The target is a protein from Morganellaceae annotated as a colicin transporter, and the sequence here may be just one domain of it. The binder, an antibody Fv, meets a largely helical site bordered by loops and a strand.

Target sequence: MSTNGFTYNDIFDNSNVFFEKNGSSVMVLTSNAAIEVCQEATARNLWILGVDGGYWQNPGFKIDGNTSWSRKTKLFNENKLSENNQLAIENIVSDTADGYTAFLVTISD

Starting heavy and light chains: VH: QVQLVQSGAEVKKPGASVKLSCKASGYTFGSYIHNWVRQAPGQGLEWIGRIRARVDQTSYAQKFQGRATLTADESTSTAYMELSSLRSEDTAVYFCARSHVLEPTRGLDYWGQGTLVTVSS VL: DIQMTQSPSSLSASVGDRVTITCRASQSFSNNLNWYQQKPGKAPKLLIYAISSLQSGVPSRFSGSGSGTDFTLTISSLQPEDFATYYCQQKYGKFTTFGQGTKVEIK

Predicted structure:
Amino acid sequence: MSTNGFTYNDIFDNSNVFFEKNGSSVMVLTSNAAIEVCQEATARNLWILGVDGGYWQNPGFKIDGNTSWSRKTKLFNENKLSENNQLAIENIVSDTADGYTAFLVTISD
Amino acid sequence: QVQLVQSGAEVKKPGASVKLSCKASGYTFGSYIHNWVRQAPGQGLEWIGRIRARVDQTSYAQKFQGRATLTADESTSTAYMELSSLRSEDTAVYFCARSHVLEPTRGLDYWGQGTLVTVSS
Amino acid sequence: DIQMTQSPSSLSASVGDRVTITCRASQSFSNNLNWYQQKPGKAPKLLIYAISSLQSGVPSRFSGSGSGTDFTLTISSLQPEDFATYYCQQKYGKFTTFGQGTKVEIK
């Protein structure tokens, strides 16, 4: 699936490109870059809304829907942004340990 | 010491549901993934699914998709497995077992004692 | 789904024999292959993880090897307490598949 000009030809390994190019939900990130995006989102007071993992095919991204993670409703209702974004990071770390190599991260406006 | 203590044996009729529990102790519950594996009489091991309670992630073997439901309660360190629309073929011993979230290649290092579920009319 | 096929389904051997059990995966994934021992009426016990790493407390007569799709559990000198059923297990992503098992009987 191709959206917003991204064709999954490239994988990105830092958070700066993510925010500069509006990478939310479309930019394929390495594990380290995805973690950095979550950390920077917290610093910017932005919620992580979702994370989807998969395998980088060099090129190409094979998403695995079983990796899907979403913002926790309870934490959102309690305005616990930092806690929510920390769970997103833990999800990425856990999936990386499971052998997943690439991630899409969705942030709030 | 690490323990996984499972709920007692169940006898069910076809079409019913069963919900089994697995109480963990001796480790940080959220640092482990809890797996469910069953074994029908005289048969091999069959993986049902796993749950990572901290981030509420579940995965199921295709055969059990739509029938099995895994849940967990971190506050009581208890994992649950519910199996619906029971058939006689679901008669088995059901095990819970853990694997480490950060080292999943280390396998299922501790297992519960198993719970016999018998499905008969 | 990955299918795991063990050979043989059963075998009979004498104390002291070298026993070899094989496991073949339908497709190759990383080094996520484990071996378990199960005695009647008991839960399985992890023997070997990550193809060749021996779990703590497991005797050194057990060893694992293999790569790609073909894996082997070896018992270098069979002991009376090794009579059991042995299972291979592969993990890929969030999914797990067990082999059908190999029953080892002591003559």

Residues are numbered sequentially along each chain, not by an antibody scheme. All structures and binding outcomes here are predicted, and none is measured.

The target presents a helical stretch from L87 to D98, including the acidic E90, D95 and D98, with N66, T67, Y55 and Y100 nearby. At the start, heavy-chain CDR-H2 and CDR-H3 contact this stretch, while light-chain CDR-L3 reaches both its acidic end and the neighbouring residues. Each mutant is compared with the parent, the best design up to that point.

Light-chain G93Q lowers computed binding. This CDR-L3 glycine only grazes target Y55, D98 and Y100. Glutamine hydrogen-bonds to Y55 and lies against both tyrosines, but light-chain F95 loses contact with target N66. The loop may need glycine's backbone freedom more than it needs new contacts.

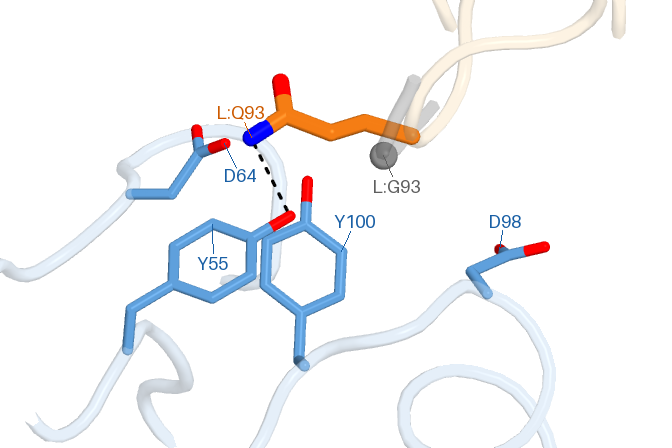
Light-chain G93Q near target Y55, D98 and Y100, with the old side chain gray, the new one orange and target residues blue. These views use one predicted model apiece and draw its polar contacts as dashes; the text goes by what most predictions agree on, which may be fewer bonds.

With heavy-chain R50K, the modelled interaction gets weaker. The CDR-H2 arginine forms a salt bridge with target D98, which the shorter lysine hardly reaches. Heavy-chain L102 gains contact with target V93, but heavy-chain V55 and V101 and light-chain F95 all lose packing. Keeping the charge does not preserve the fit.

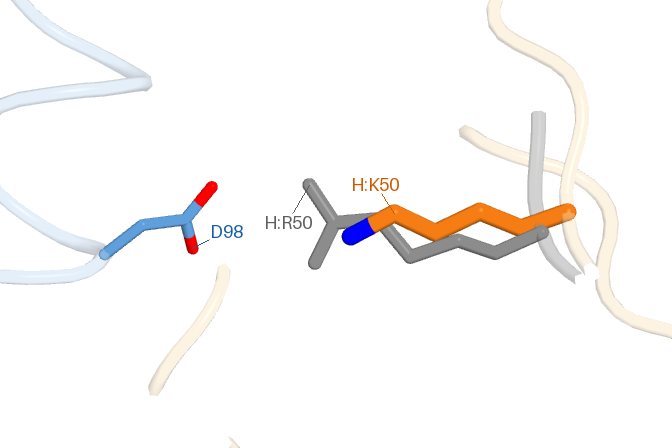
Heavy-chain R50K beside target D98.

Heavy-chain R50Y is far less likely to bind, by the model. The salt bridge to target D98 cannot form, and the complex has no reliable predicted arrangement from which to read new contacts. A large, rigid ring may be hard to accommodate here.

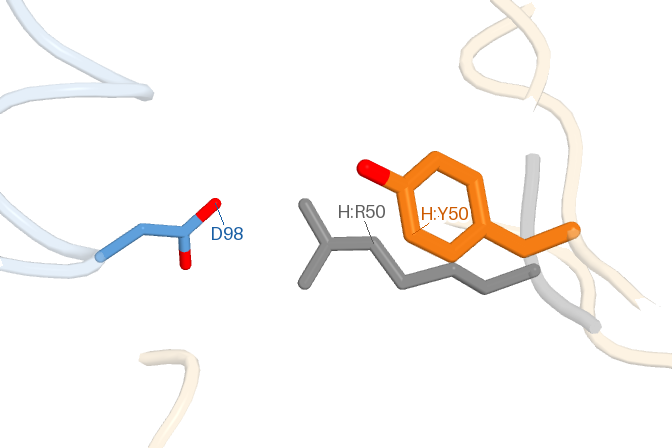
Heavy-chain R50Y shown with target D98.

For light-chain K94E, computed binding goes down sharply. The CDR-L3 lysine lies against target N66, T67 and Y100 and forms salt bridges with D95 and D98. With glutamate, the model cannot place the antibody with confidence, plausibly because a negative charge now faces those aspartates.

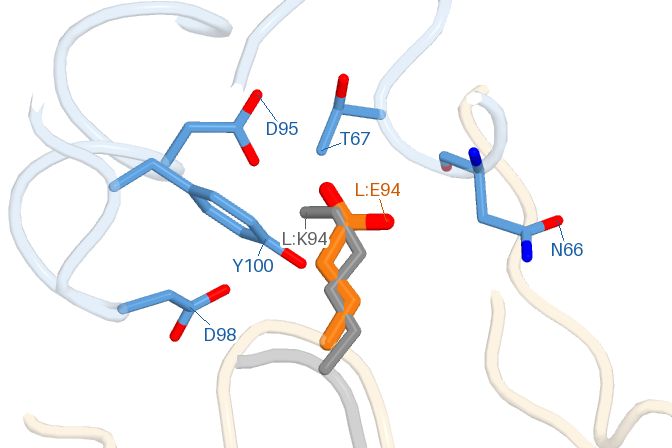
Light-chain K94E with target N66, T67, D95, D98 and Y100.

Light-chain K91E weakens the modelled interaction. This CDR-L3 lysine also pairs with target D98, whereas glutamate finds no lasting partner. Charge reversal costs less here than at light-chain 94, perhaps because K91 has a narrower role.

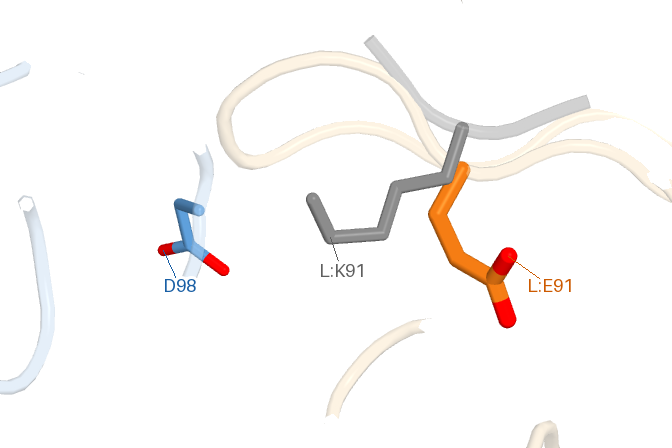
Light-chain K91E beside target D98.

The light-chain G93K mutant is less likely to bind, by the model. Lysine rests against target Y55 and Y100, which glycine merely brushes, but makes no salt bridge with D98. Like glutamine, it adds contact without benefit, suggesting again that the loop prefers glycine to a long side chain.

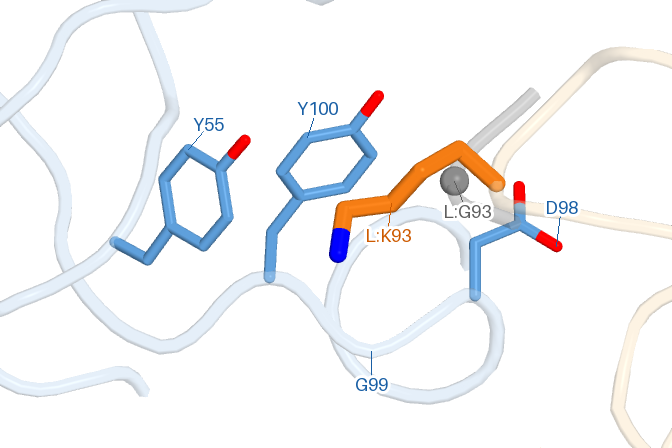
Light-chain G93K near target Y55, D98 and Y100.

After heavy-chain L102S, computed binding goes down. The CDR-H3 leucine lightly touches target V93 and A97, and serine keeps only the faint contact with A97. Leucine may shelter this small nonpolar patch or support its own loop, though such marginal contacts do not settle the cause.

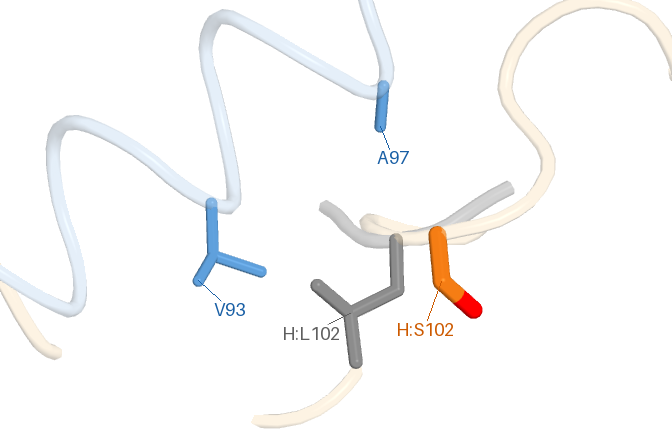
Heavy-chain L102S near target V93 and A97.

Heavy-chain R52N strengthens the modelled interaction. The CDR-H2 arginine leans on target S94 without forming a salt bridge. Asparagine hydrogen-bonds to that serine, and heavy-chain V55 gains contact with target E90. A compact amide seems to suit the small polar partner and may let the loop settle closer. This mutant becomes the parent.

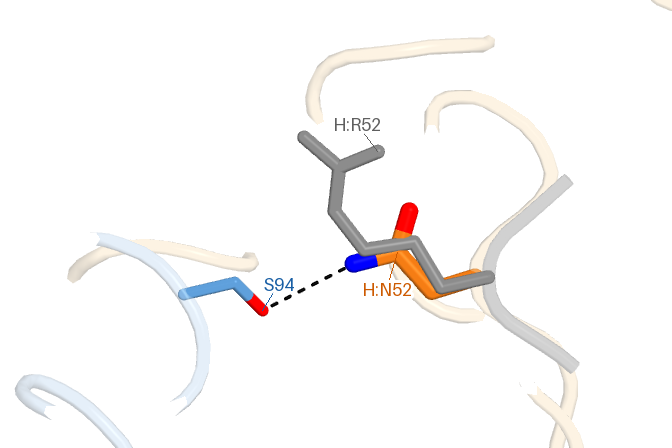
Heavy-chain R52N beside target S94.

Light-chain K91R leaves computed binding about level. Arginine keeps the salt bridge that lysine makes with target D98. Set beside the glutamate result, this suggests that positive charge matters here more than exact shape. The parent keeps its lysine.

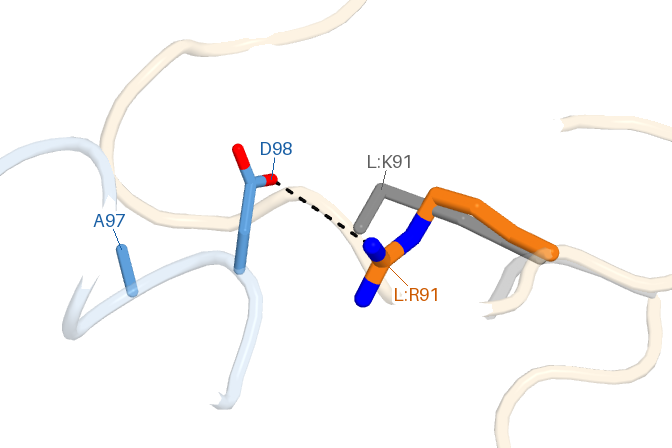
Light-chain K91R near target A97 and D98.

Heavy-chain R50H is about as likely to bind as the parent, by the model. Histidine gives up the salt bridge to target D98 and holds no stable contact, while heavy-chain V55 gains a backbone hydrogen bond to target W69, which may compensate. The bridge is thus dispensable in this setting, and its loss alone may not explain the lysine and tyrosine results, although those come from a parent without R52N. Arginine stays.

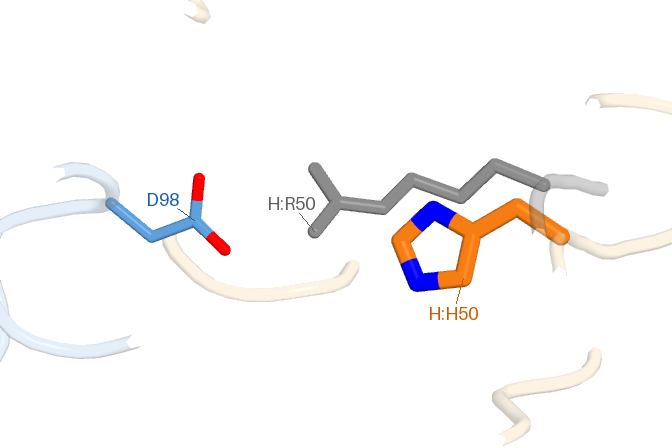
Heavy-chain R50H shown with target D98.

With heavy-chain Q57N, computed binding goes up. In the parent, this CDR-H2 glutamine hydrogen-bonds to target N91 and the backbone of T67. Asparagine, one methylene shorter, bonds to the backbone of N66 instead. The shorter amide may sit with less strain or give up less freedom on binding. The replacement joins R52N in the parent.

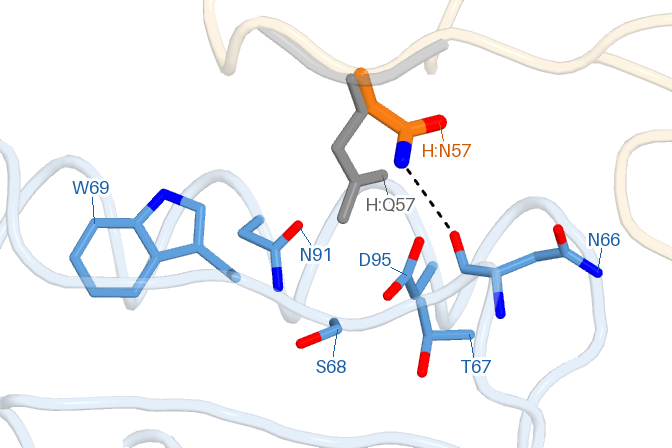
Heavy-chain Q57N among target N66, T67, N91 and D95.

Light-chain F95I is more likely to bind, by the model. The CDR-L3 phenylalanine presses against target N66, which isoleucine only skims. Reduced contact does not itself explain the gain, but a smaller hydrophobic side chain may ease crowding in the loop. This replacement is also carried forward.

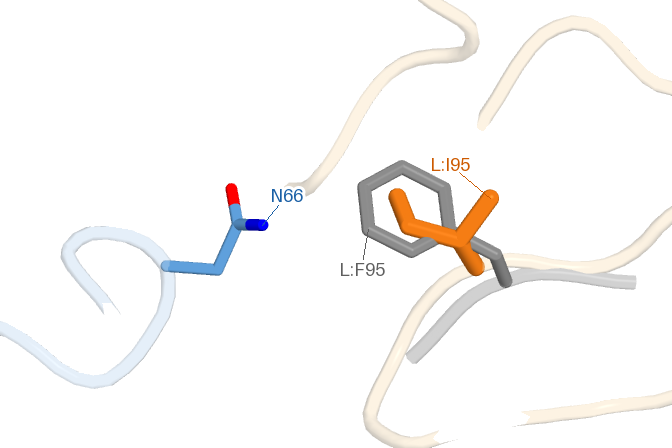
Light-chain F95I beside target N66.

For heavy-chain S59R, the modelled interaction gets much weaker. The CDR-H2 serine scarcely meets target N66, while arginine lies against it and forms a hydrogen bond. However, contacts present in the current parent disappear: light-chain Y92 leaves target Y55, and light-chain K94 loses its backbone hydrogen bond to target Y100. The bulky arginine probably displaces CDR-L3.

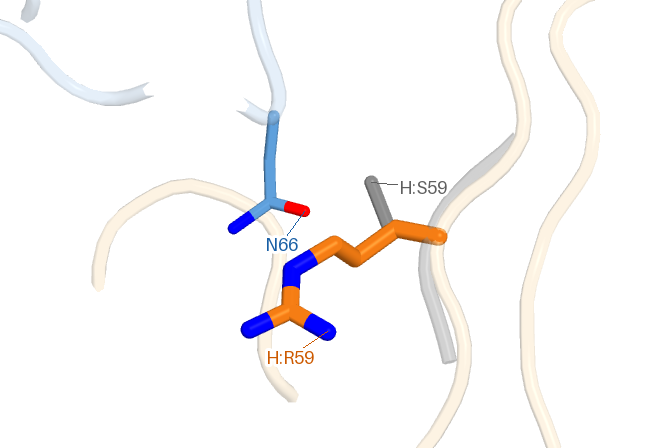
Heavy-chain S59R beside target N66.

Heavy-chain V55K sends computed binding steeply down. The CDR-H2 valine nestles against target E90 and N91. Lysine keeps contact with N91, hydrogen-bonds to it and to S94, and forms a salt bridge with D95. Yet the E90 packing goes, as does that between heavy-chain R54 and target L87. The new polar bonds may not repay the cost of burying a charge and disturbing the loop.

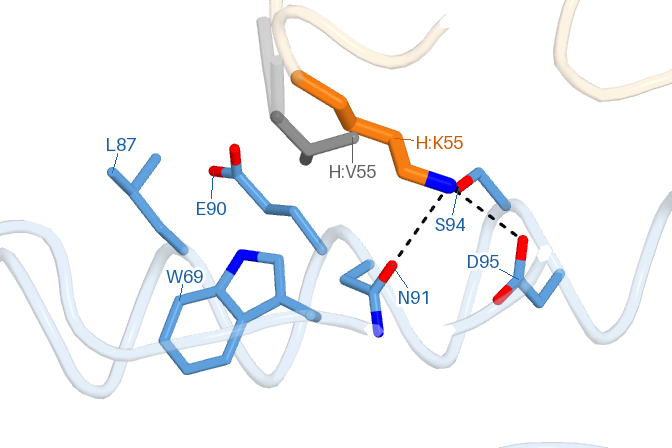
Heavy-chain V55K among target L87, E90, N91, S94 and D95.

Light-chain Y92H makes little difference to the modelled interaction. The CDR-L3 tyrosine rests on target Y55, and the smaller histidine only brushes it. Close contact between these rings appears to contribute little, and the parent retains tyrosine.

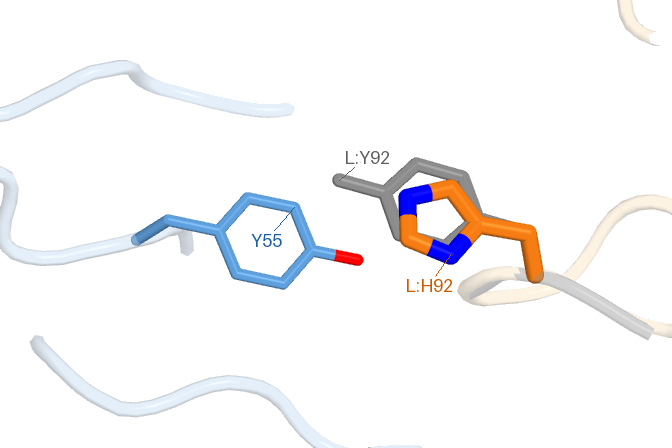
Light-chain Y92H beside target Y55.

With heavy-chain V101T, computed binding holds steady. Valine and threonine both sit against target S94 from CDR-H3. Their similar branched shapes probably account for this, with the added hydroxyl bringing no evident benefit. Valine remains.

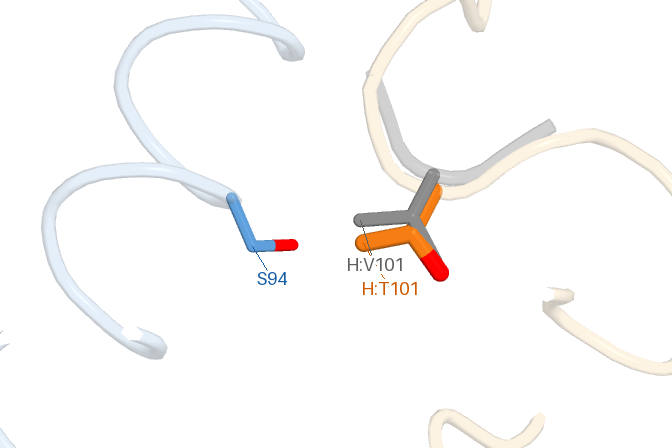
Heavy-chain V101T beside target S94.

Heavy-chain S59T leaves the modelled interaction essentially unchanged. Threonine makes fuller contact with target N66 than serine does, but heavy-chain R54 loses its packing with target L87 and light-chain K94 its salt bridge with target D98. Gains and losses may cancel, and the parent keeps serine.

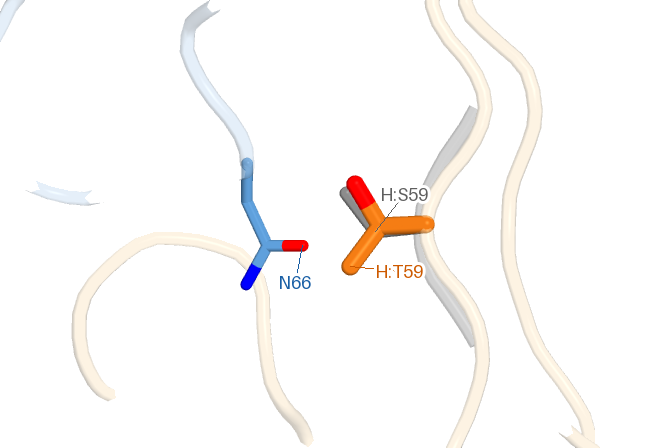
Heavy-chain S59T beside target N66.

The best design combines heavy-chain R52N/Q57N with light-chain F95I. Its predicted interface is confident, and its computed binding is far above that of the starting antibody.

Final heavy and light chains: VH: QVQLVQSGAEVKKPGASVKLSCKASGYTFGSYIHNWVRQAPGQGLEWIGRINARVDNTSYAQKFQGRATLTADESTSTAYMELSSLRSEDTAVYFCARSHVLEPTRGLDYWGQGTLVTVSS VL: DIQMTQSPSSLSASVGDRVTITCRASQSFSNNLNWYQQKPGKAPKLLIYAISSLQSGVPSRFSGSGSGTDFTLTISSLQPEDFATYYCQQKYGKITTFGQGTKVEIK

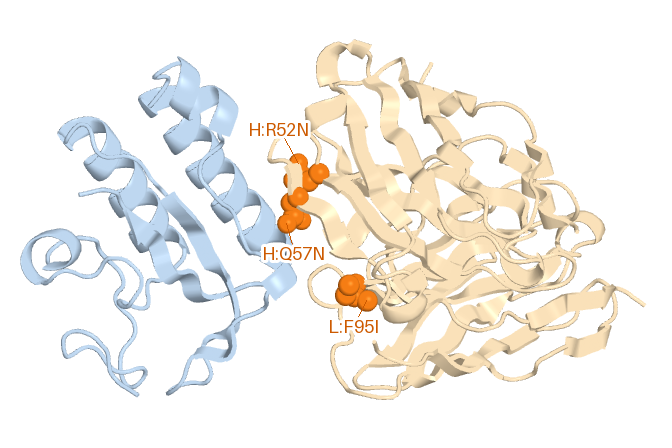
The final complex, with the target pale blue, the binder pale orange and side chains that differ from the start as orange spheres.

Against this target, the predictions favor positive charge from CDR-L3 facing the aspartates: lysine at light-chain 94 for target D95 and D98, and lysine or arginine at light-chain 91 for D98. Heavy-chain R50 also pairs with D98, though histidine is tolerated there. Farther along the helix, heavy-chain R54 meets target L87 and E90, and heavy-chain P104 covers target A97, but neither is tested by replacement.

Elsewhere, the predictions favor modest side chains that fit closely. These are valine at heavy-chain 55 against target E90 and N91, valine or threonine at heavy-chain 101 against S94, and asparagine at heavy-chain 57 for the N66 backbone. Asparagine is also preferred at heavy-chain 52, although its hydrogen bond to target S94 is not evident in the final model. Heavy-chain 59 does well with serine or threonine, heavy-chain 102 with leucine, light-chain 93 with glycine and light-chain 95 with isoleucine.

The predictions argue against acidic residues at light-chain 91 and 94, lysine or tyrosine at heavy-chain 50, and long side chains at heavy-chain 55 and 59 or light-chain 93. Even on this acidic surface, an added positive charge or hydrogen bond can lower computed binding, so each new contact has to be weighed against what the neighbouring residues lose.